# A nanobody against a RelE/StbE toxin

The surface we are covering has two parts: a helical face, where charged side chains surround a few hydrophobic ones, and an exposed strand edge beside it. It belongs to a RelE/StbE family mRNA interferase toxin from Hyphomicrobiales.

Here is the target: MRLVWARYALDDRDTIFSYIERENPRAAVHVDEEIVSAVRRLLDFPESGRPGRIAGTRELVIPRTPYIAAYMVMEDRIRILRVLHGAQKWPSELDDG

And here is our starting nanobody, numbered sequentially along the chain: QVQLVESGGGLVQAGDSLRLACAASGITLNTGYVGWFRQAPGKEREYIARIIISRDKTYYADSVKGRYTISRDNAKNTAYLQMNSLKPEDTANYYCAAEKIRISGDEVELNEYWGQGTQVTVSS

This is the structural model for those sequences.
Amino acid sequence: MRLVWARYALDDRDTIFSYIERENPRAAVHVDEEIVSAVRRLLDFPESGRPGRIAGTRELVIPRTPYIAAYMVMEDRIRILRVLHGAQKWPSELDDG
Amino acid sequence: QVQLVESGGGLVQAGDSLRLACAASGITLNTGYVGWFRQAPGKEREYIARIIISRDKTYYADSVKGRYTISRDNAKNTAYLQMNSLKPEDTANYYCAAEKIRISGDEVELNEYWGQGTQVTVSS
Repeated sequence: MRLVWARYALDDRDTIFSYIERENPRAAVHVDEEIVSAVRRLLDFPESGRPGRIAGTRELVIPRTPYIAAYMVMEDRIRILRVLHGAQKWPSELDDG
Repeated sequence: QVQLVESGGGLVQAGDSLRLACAASGITLNTGYVGWFRQAPGKEREYIARIIISRDKTYYADSVKGRYTISRDNAKNTAYLQMNSLKPEDTANYYCAAEKIRISGDEVELNEYWGQGTQVTVSS
């Protein structure tokens, strides 16, 4: 079982870091660690997220942050599609690349 | 085979300095991050410092800011942690960690590698 990220999800991670870093570089590192740690746990517990708002996807709430990882469970991999703020407007579809 | 090998730990007295090294093989420290963590007995692992390579910037935990400096030598594929003004509470096993990012088309693989650790003991 492999963990892979869509390029959009990597971009989301970088955007989140830059946003937080402006005000609090220490918090930016902490939130980044929470995001990466949470999605890595999906390798052990692939069904731990809830069914996503888009069919075929799941959503993992990232502890101690306002962020949610949208992902898919596939036969040989878990694919992180996006990392989005739970209160923000979500795209009408999740582009996996 | 990917390996991160820490060296430079030991027993020192409060106020002393130490320089830890993390030599990487099997990967190049040129994407993601490279950093240092520590774990004291009975405590959770604590983030200390990292270089985020794409930003060419260093970040430190509050507990060590001003006393520790992270750096790297790309020619030696090695990261360093300079630790000054050591205190007994800095006693811990120190781990190097690196994140490697590989982009292939529309997929990104994030791999995290850890060293075995090097013990630092600071006596008063």

The binder's CDR2 and nearby framework lie across the helices, around the target's Phe17, Glu21 and Val29. Its CDR3 runs beside the strand carrying the target's Trp5. Every structure is computed, and every verdict on binding is a prediction drawn from a modelled interface. We compare each candidate with the baseline, the best design so far.

## CDR3 beside the strand

We begin with the binder's leucine 110 to histidine. The leucine rests against the target's Trp5, and its backbone hydrogen-bonds to Arg40. This mutation is predicted to impair binding severely. The candidate cannot be placed reliably on the target, perhaps because a polar ring is a poor substitute for a greasy side chain beside tryptophan.

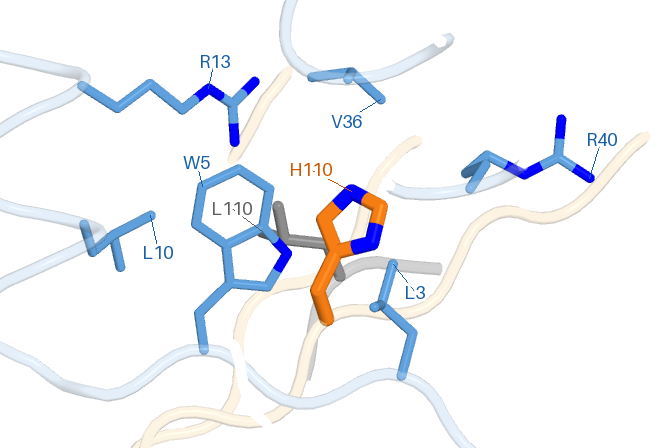
Leucine 110 to histidine near the target's Trp5 and Arg40, with the old side chain gray, the new one orange and target residues blue. The close-ups each come from a single predicted structure, whose polar contacts are dashed; the text counts only contacts that most of the models share.

Next is glycine 105 to serine, where the glycine only grazes the target's Arg7. With serine, the modelled complex seems far more loosely bound. That faint contact is unchanged, so it explains little. The loop may need a backbone shape that glycine adopts most easily.

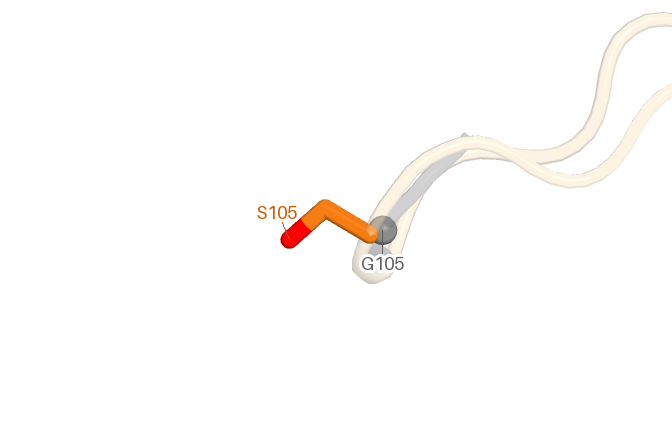
Glycine 105 to serine, with no target residue close enough to draw.

Now we take the same glycine 105 to aspartate, putting a negative charge near the target's Arg7. This may render the binder, in prediction, much less potent at binding than the baseline. No dependable pose emerges, which again suggests that glycine's flexibility matters here.

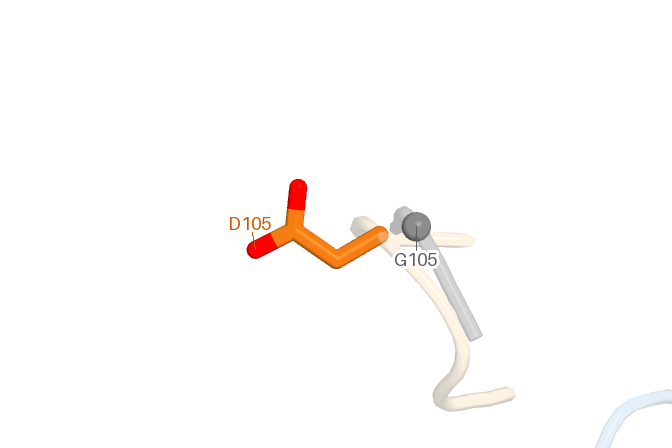
Glycine 105 to aspartate, with no target residue within drawing range.

## CDR2 at Asp14

Across in CDR2, consider serine 54 to lysine. The serine has no lasting contact with the target. Going by the prediction, this probably improves binding. Lys54 forms a salt bridge with the target's Asp14, although the binder's Ile103 leaves Arg7. The likely gain is a long, positive side chain reaching an acid that serine could not. This becomes our baseline.

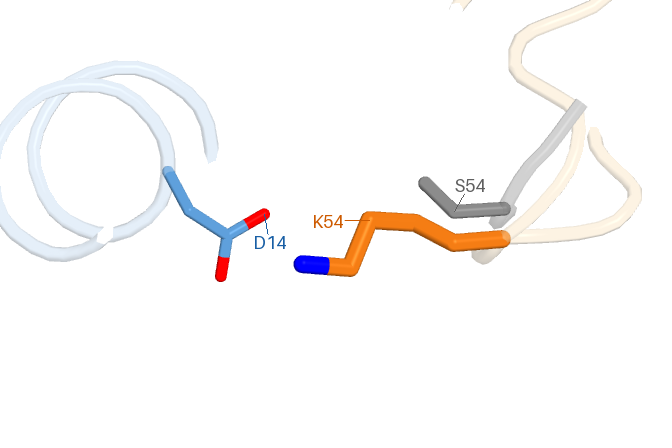
Serine 54 to lysine, with the target's Asp14.

The next candidate combines lysine 54 to arginine, lysine 100 to arginine, arginine 102 to glutamate and glutamate 112 to aspartate. Lys54 pairs with the target's Asp14, Glu112 brushes Arg40, and the other two make no steady contact. The computed complex seems more loosely bound. Yet Arg54 keeps the bridge, Asp112 adds one to Arg40, and positions 100 and 102 stay uninvolved. The contacts do not explain the loss, and we keep the baseline.

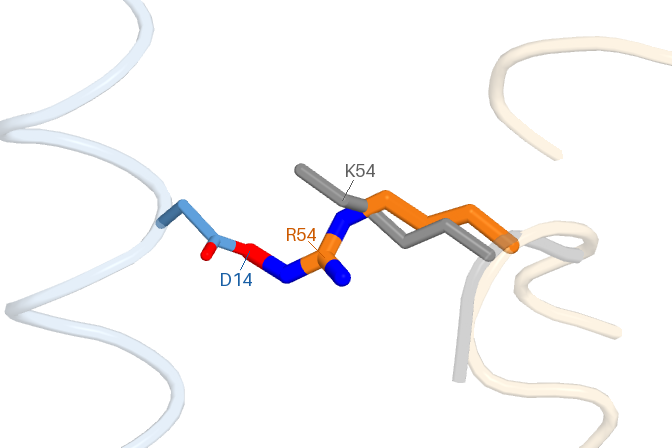
Lysine 54 to arginine, with the target's Asp14.

## The strand edge and the helical face

Take valine 108 to alanine. The valine pairs backbone to backbone with the target's Trp5 and nestles against Trp5, Arg7 and Leu10. The mutation is predicted to make the binder more potent at binding than the baseline. Alanine keeps the backbone bond and the Leu10 contact, while the binder's Ile103 returns to Arg7. Perhaps the smaller side chain lets this version of the loop settle differently. We carry Ala108 forward.

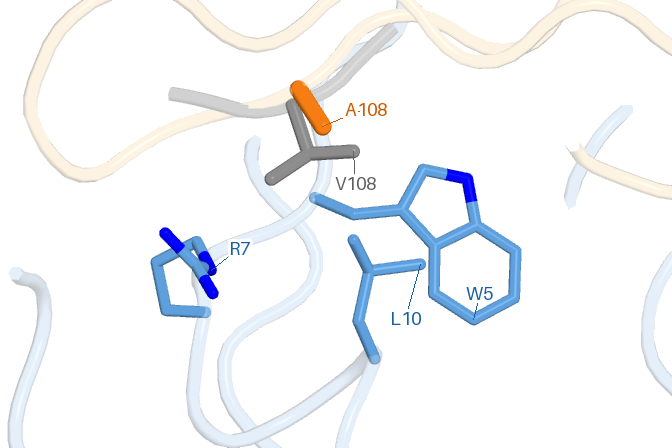
Valine 108 to alanine, beside the target's Trp5, Arg7 and Leu10.

Then comes lysine 54 to phenylalanine, at the salt bridge to the target's Asp14. We predict that this greatly impairs binding. The ring lies against Asp14 but cannot balance its charge, a likely cost. Elsewhere, the binder's Asp106 gains a bridge to Arg79, while its Lys65 comes near the target's similarly charged Arg26.

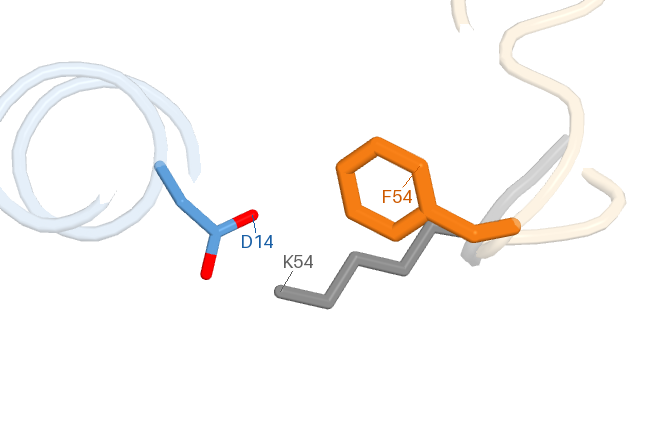
Lysine 54 to phenylalanine, with the target's Asp14.

Now we mutate glycine 105 to serine, glutamate 109 to glycine, leucine 110 to glycine and glutamate 112 to threonine. Glu109 bridges to the target's Arg2 and Leu110 touches Trp5, while Gly105 and Glu112 skim Arg7 and Arg40. The predicted complex seems far more loosely bound, and its pose is uncertain. We cannot single out one mutation, though Ser105 has already fared badly alone.

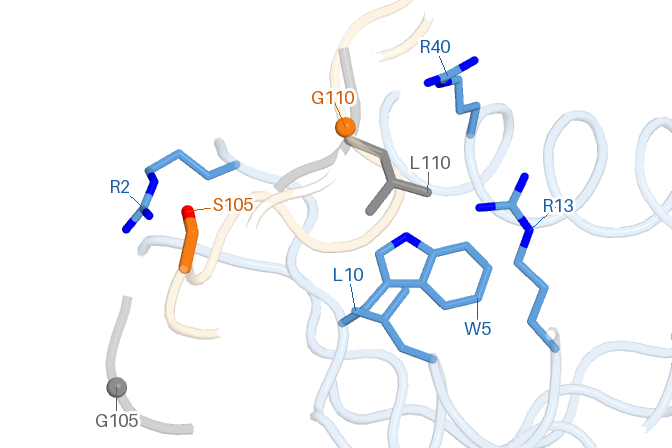
Glycine 105 to serine and leucine 110 to glycine, laid onto the earlier design's pose, with the target's Arg2, Trp5, Leu10, Arg13 and Arg40.

Next is alanine 108 to methionine, where alanine bonds to the backbone of the target's Trp5 and touches Leu10. This may leave the binder much less potent than the baseline in predicted binding. Methionine keeps both contacts and reaches Arg7, and the binder's Ile101 and Glu107 gain contacts too. But its Arg50, Arg55 and Tyr59 lose their packing against Val29, Phe17 and Pro25, respectively. The long side chain may shift the whole nanobody on the helices.

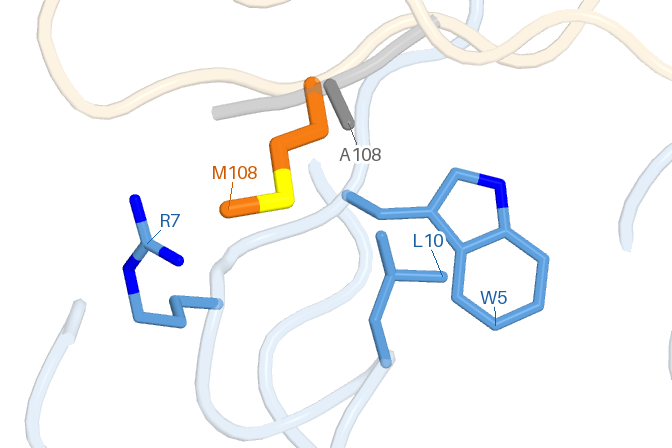
Alanine 108 to methionine, beside the target's Trp5, Arg7 and Leu10.

Our next candidate has lysine 100 to arginine, alanine 108 to valine, glutamate 109 to leucine and leucine 110 to isoleucine. Lys100 has no steady partner, Ala108 meets the target's Trp5 and Leu10, Glu109 bridges to Arg2, and Leu110 lies on Trp5. Together, the prediction says, these probably improve binding.

Arg100 stays uninvolved, Val108 again covers Trp5, Arg7 and Leu10, Leu109 trades the bridge for contact with Val4, and Ile110 stays on Trp5. The binder's Ile101 reaches Leu10, and its Asp106 gains a bridge to Arg79 while losing a backbone bond to Arg7. A broader hydrophobic contact is a plausible reason, though no single mutation can take credit. All four enter the baseline.

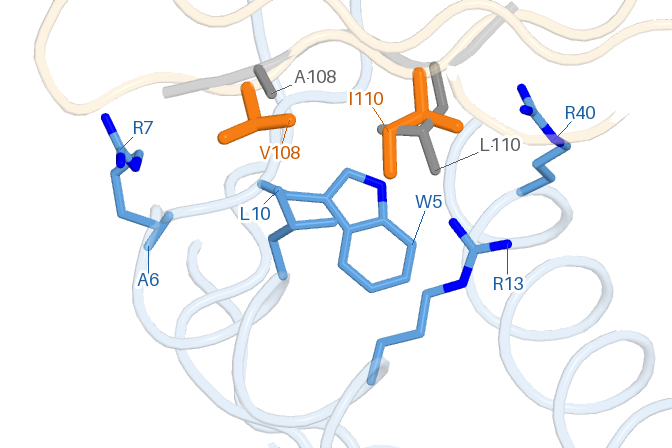
Alanine 108 to valine and leucine 110 to isoleucine, with the target's Trp5, Arg7, Leu10 and Arg40.

## The charged patches and Trp5

Now consider arginine 55 to tyrosine, tyrosine 59 to arginine, aspartate 106 to leucine and glutamate 107 to methionine. Arg55 engages the target's Asp14, Phe17, Ser18 and Glu21, while Tyr59 spans Phe17, Glu21, Pro25 and Val29. Asp106 pairs with Arg79, and Glu107 with Arg77 and Arg79. The modelled complex seems much more loosely bound. No reliable pose remains, plausibly because charge pairs disappear from both loops at once.

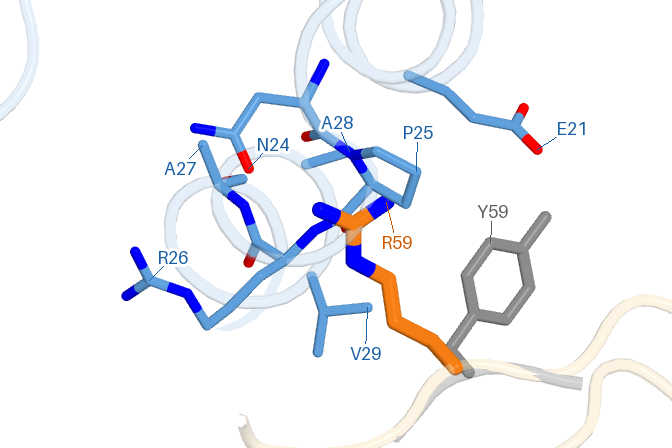
Tyrosine 59 to arginine, laid onto the earlier design's pose, with the target's Glu21, Pro25, Arg26 and Val29.

Within CDR3, we try aspartate 106 to serine, isoleucine 110 to aspartate, asparagine 111 to glycine and glutamate 112 to lysine. Asp106 holds the target's Arg79, Ile110 meets Trp5, and the other two graze Arg40. This is expected to make the binder far less potent at binding than the baseline. Its placement is uncertain. The lost bridge, an acid beside tryptophan and a lysine near arginine could each contribute.

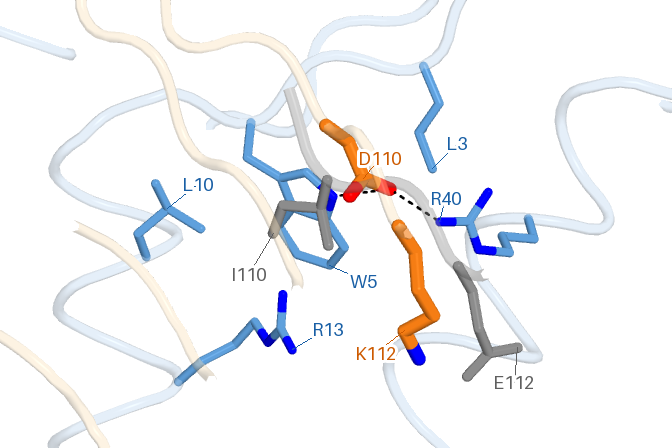
Isoleucine 110 to aspartate and glutamate 112 to lysine, near the target's Trp5, Arg13 and Arg40.

Here is isoleucine 110 to glycine alone, at the contact with the target's Trp5. It probably impairs predicted binding severely. The binder finds no convincing pose. Together with the histidine result, this suggests that Trp5 needs a hydrophobic partner here.

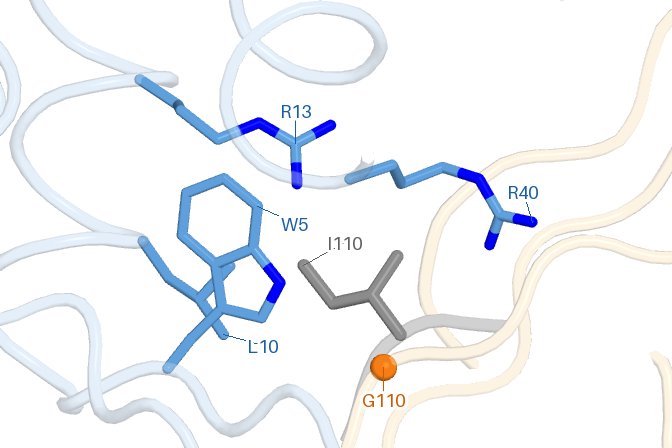
Isoleucine 110 to glycine, with the target's Trp5, Leu10, Arg13 and Arg40.

## Around Glu21 and along the strand

We turn to lysine 57 to tyrosine, where lysine bridges to the target's Glu21. With tyrosine, the computed complex seems far more loosely bound. The ring touches Glu21, but the binder's Arg55 also loses its bridge there, and Arg50 and Tyr59 slip from Val29 and Phe17. Lys57 appears to support a whole network.

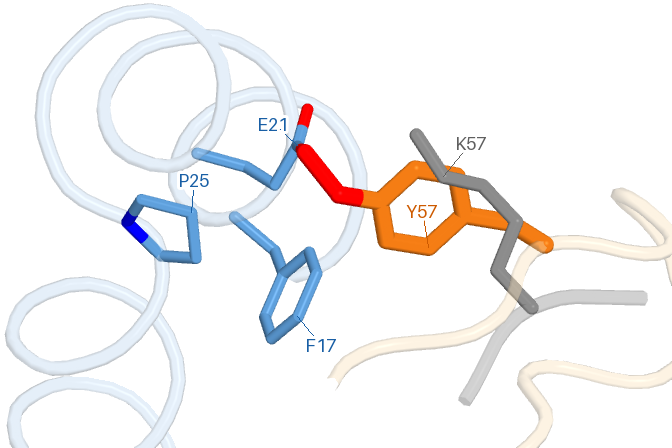
Lysine 57 to tyrosine, with the target's Phe17, Glu21 and Pro25.

Next we combine lysine 54 to arginine, arginine 102 to glutamate, isoleucine 110 to leucine and glutamate 112 to tyrosine. Lys54 pairs with the target's Asp14, Arg102 has no steady partner, Ile110 touches Trp5, and Glu112 brushes Arg40. In prediction, these may render the binder much less potent than the baseline. The Asp14 and Trp5 contacts survive and Tyr112 meets Val36 and Arg40, but the binder's Arg50 loses its bridge to Asp32. Both candidates carrying Arg54 and Glu102 fall short, though neither mutation is tested alone.

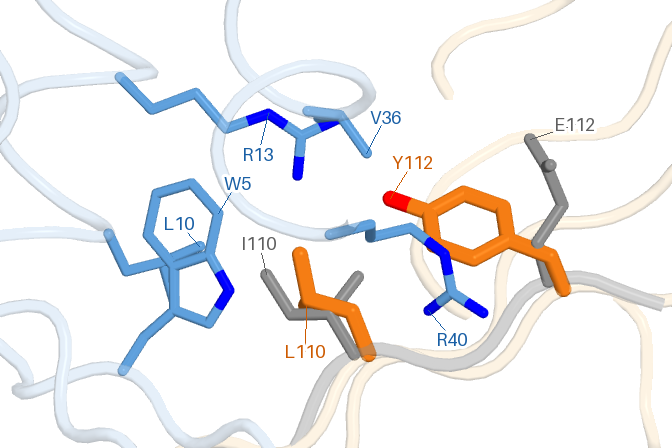
Isoleucine 110 to leucine and glutamate 112 to tyrosine, with the target's Trp5, Val36 and Arg40.

We revisit valine 108 to alanine, with the valine against the target's Trp5, Arg7 and Leu10. This time it is predicted to impair binding greatly. Only the backbone bond to Trp5 remains, and the binder's Asp106 loses its backbone hydrogen bond to Arg79. Earlier, alanine kept hold of Leu10, so its value seems to depend on the surrounding loop, which now carries Arg100, Leu109 and Ile110.

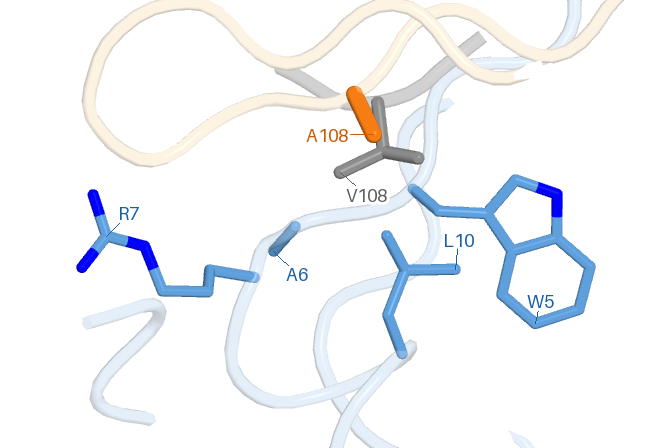
Valine 108 to alanine, with the target's Trp5, Ala6, Arg7 and Leu10.

Now take tyrosine 59 to lysine. The tyrosine covers the target's Phe17, Pro25 and Val29 and hydrogen-bonds to Glu21. With lysine, the modelled complex seems far more loosely bound. There is no trustworthy pose, presumably because a flexible, charged chain cannot replace a broad ring on this patch.

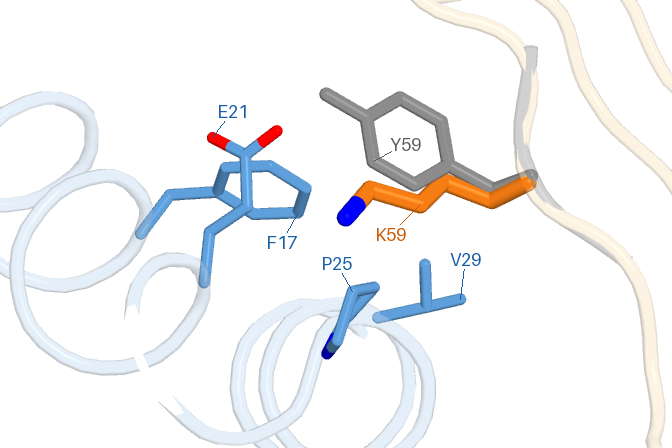
Tyrosine 59 to lysine, with the target's Phe17, Glu21, Pro25 and Val29.

## What this surface wants

The best design differs from the start by Lys54, Arg100, Leu109 and Ile110. It has a confidently modelled interface and far better predicted binding.

Its sequence is: QVQLVESGGGLVQAGDSLRLACAASGITLNTGYVGWFRQAPGKEREYIARIIIKRDKTYYADSVKGRYTISRDNAKNTAYLQMNSLKPEDTANYYCAAERIRISGDEVLINEYWGQGTQVTVSS

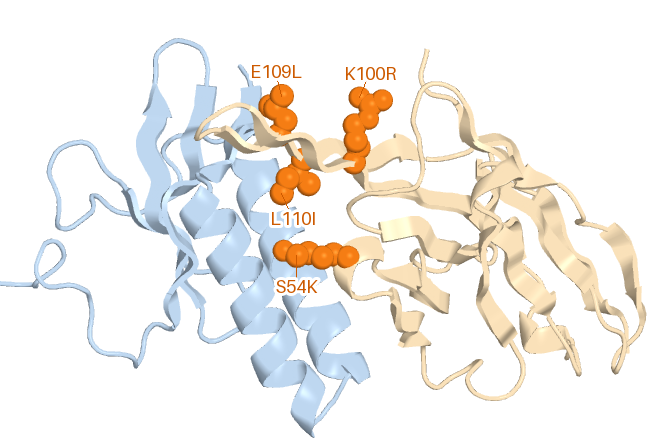
The whole final complex, target pale blue and binder pale orange, with side chains that differ from the start as orange spheres.

On the helices, the predictions favor positive binder side chains facing the target's acids: Lys54 at Asp14, Arg55 and Lys57 at Glu21, and Arg50 at Asp32 and Glu33. They also favor the binder's aromatic Tyr59 across Phe17, Pro25 and Val29.

Along the strand, they favor backbone pairing with the target's Trp5 and aliphatic side chains around Val4, Trp5 and Leu10, supplied by the binder's Val108, Leu109 and Ile110. Its acidic Asp106 and Glu107 complement the target's Arg77 and Arg79, and position 105 does best as glycine.

They disfavor aromatic replacements for the binder's Lys54 and Lys57, lysine at 59, methionine at 108, and polar residues or glycine at 110. Alanine at 108 is favored in one loop and disfavored in another, so we have to judge that position together with its neighbours.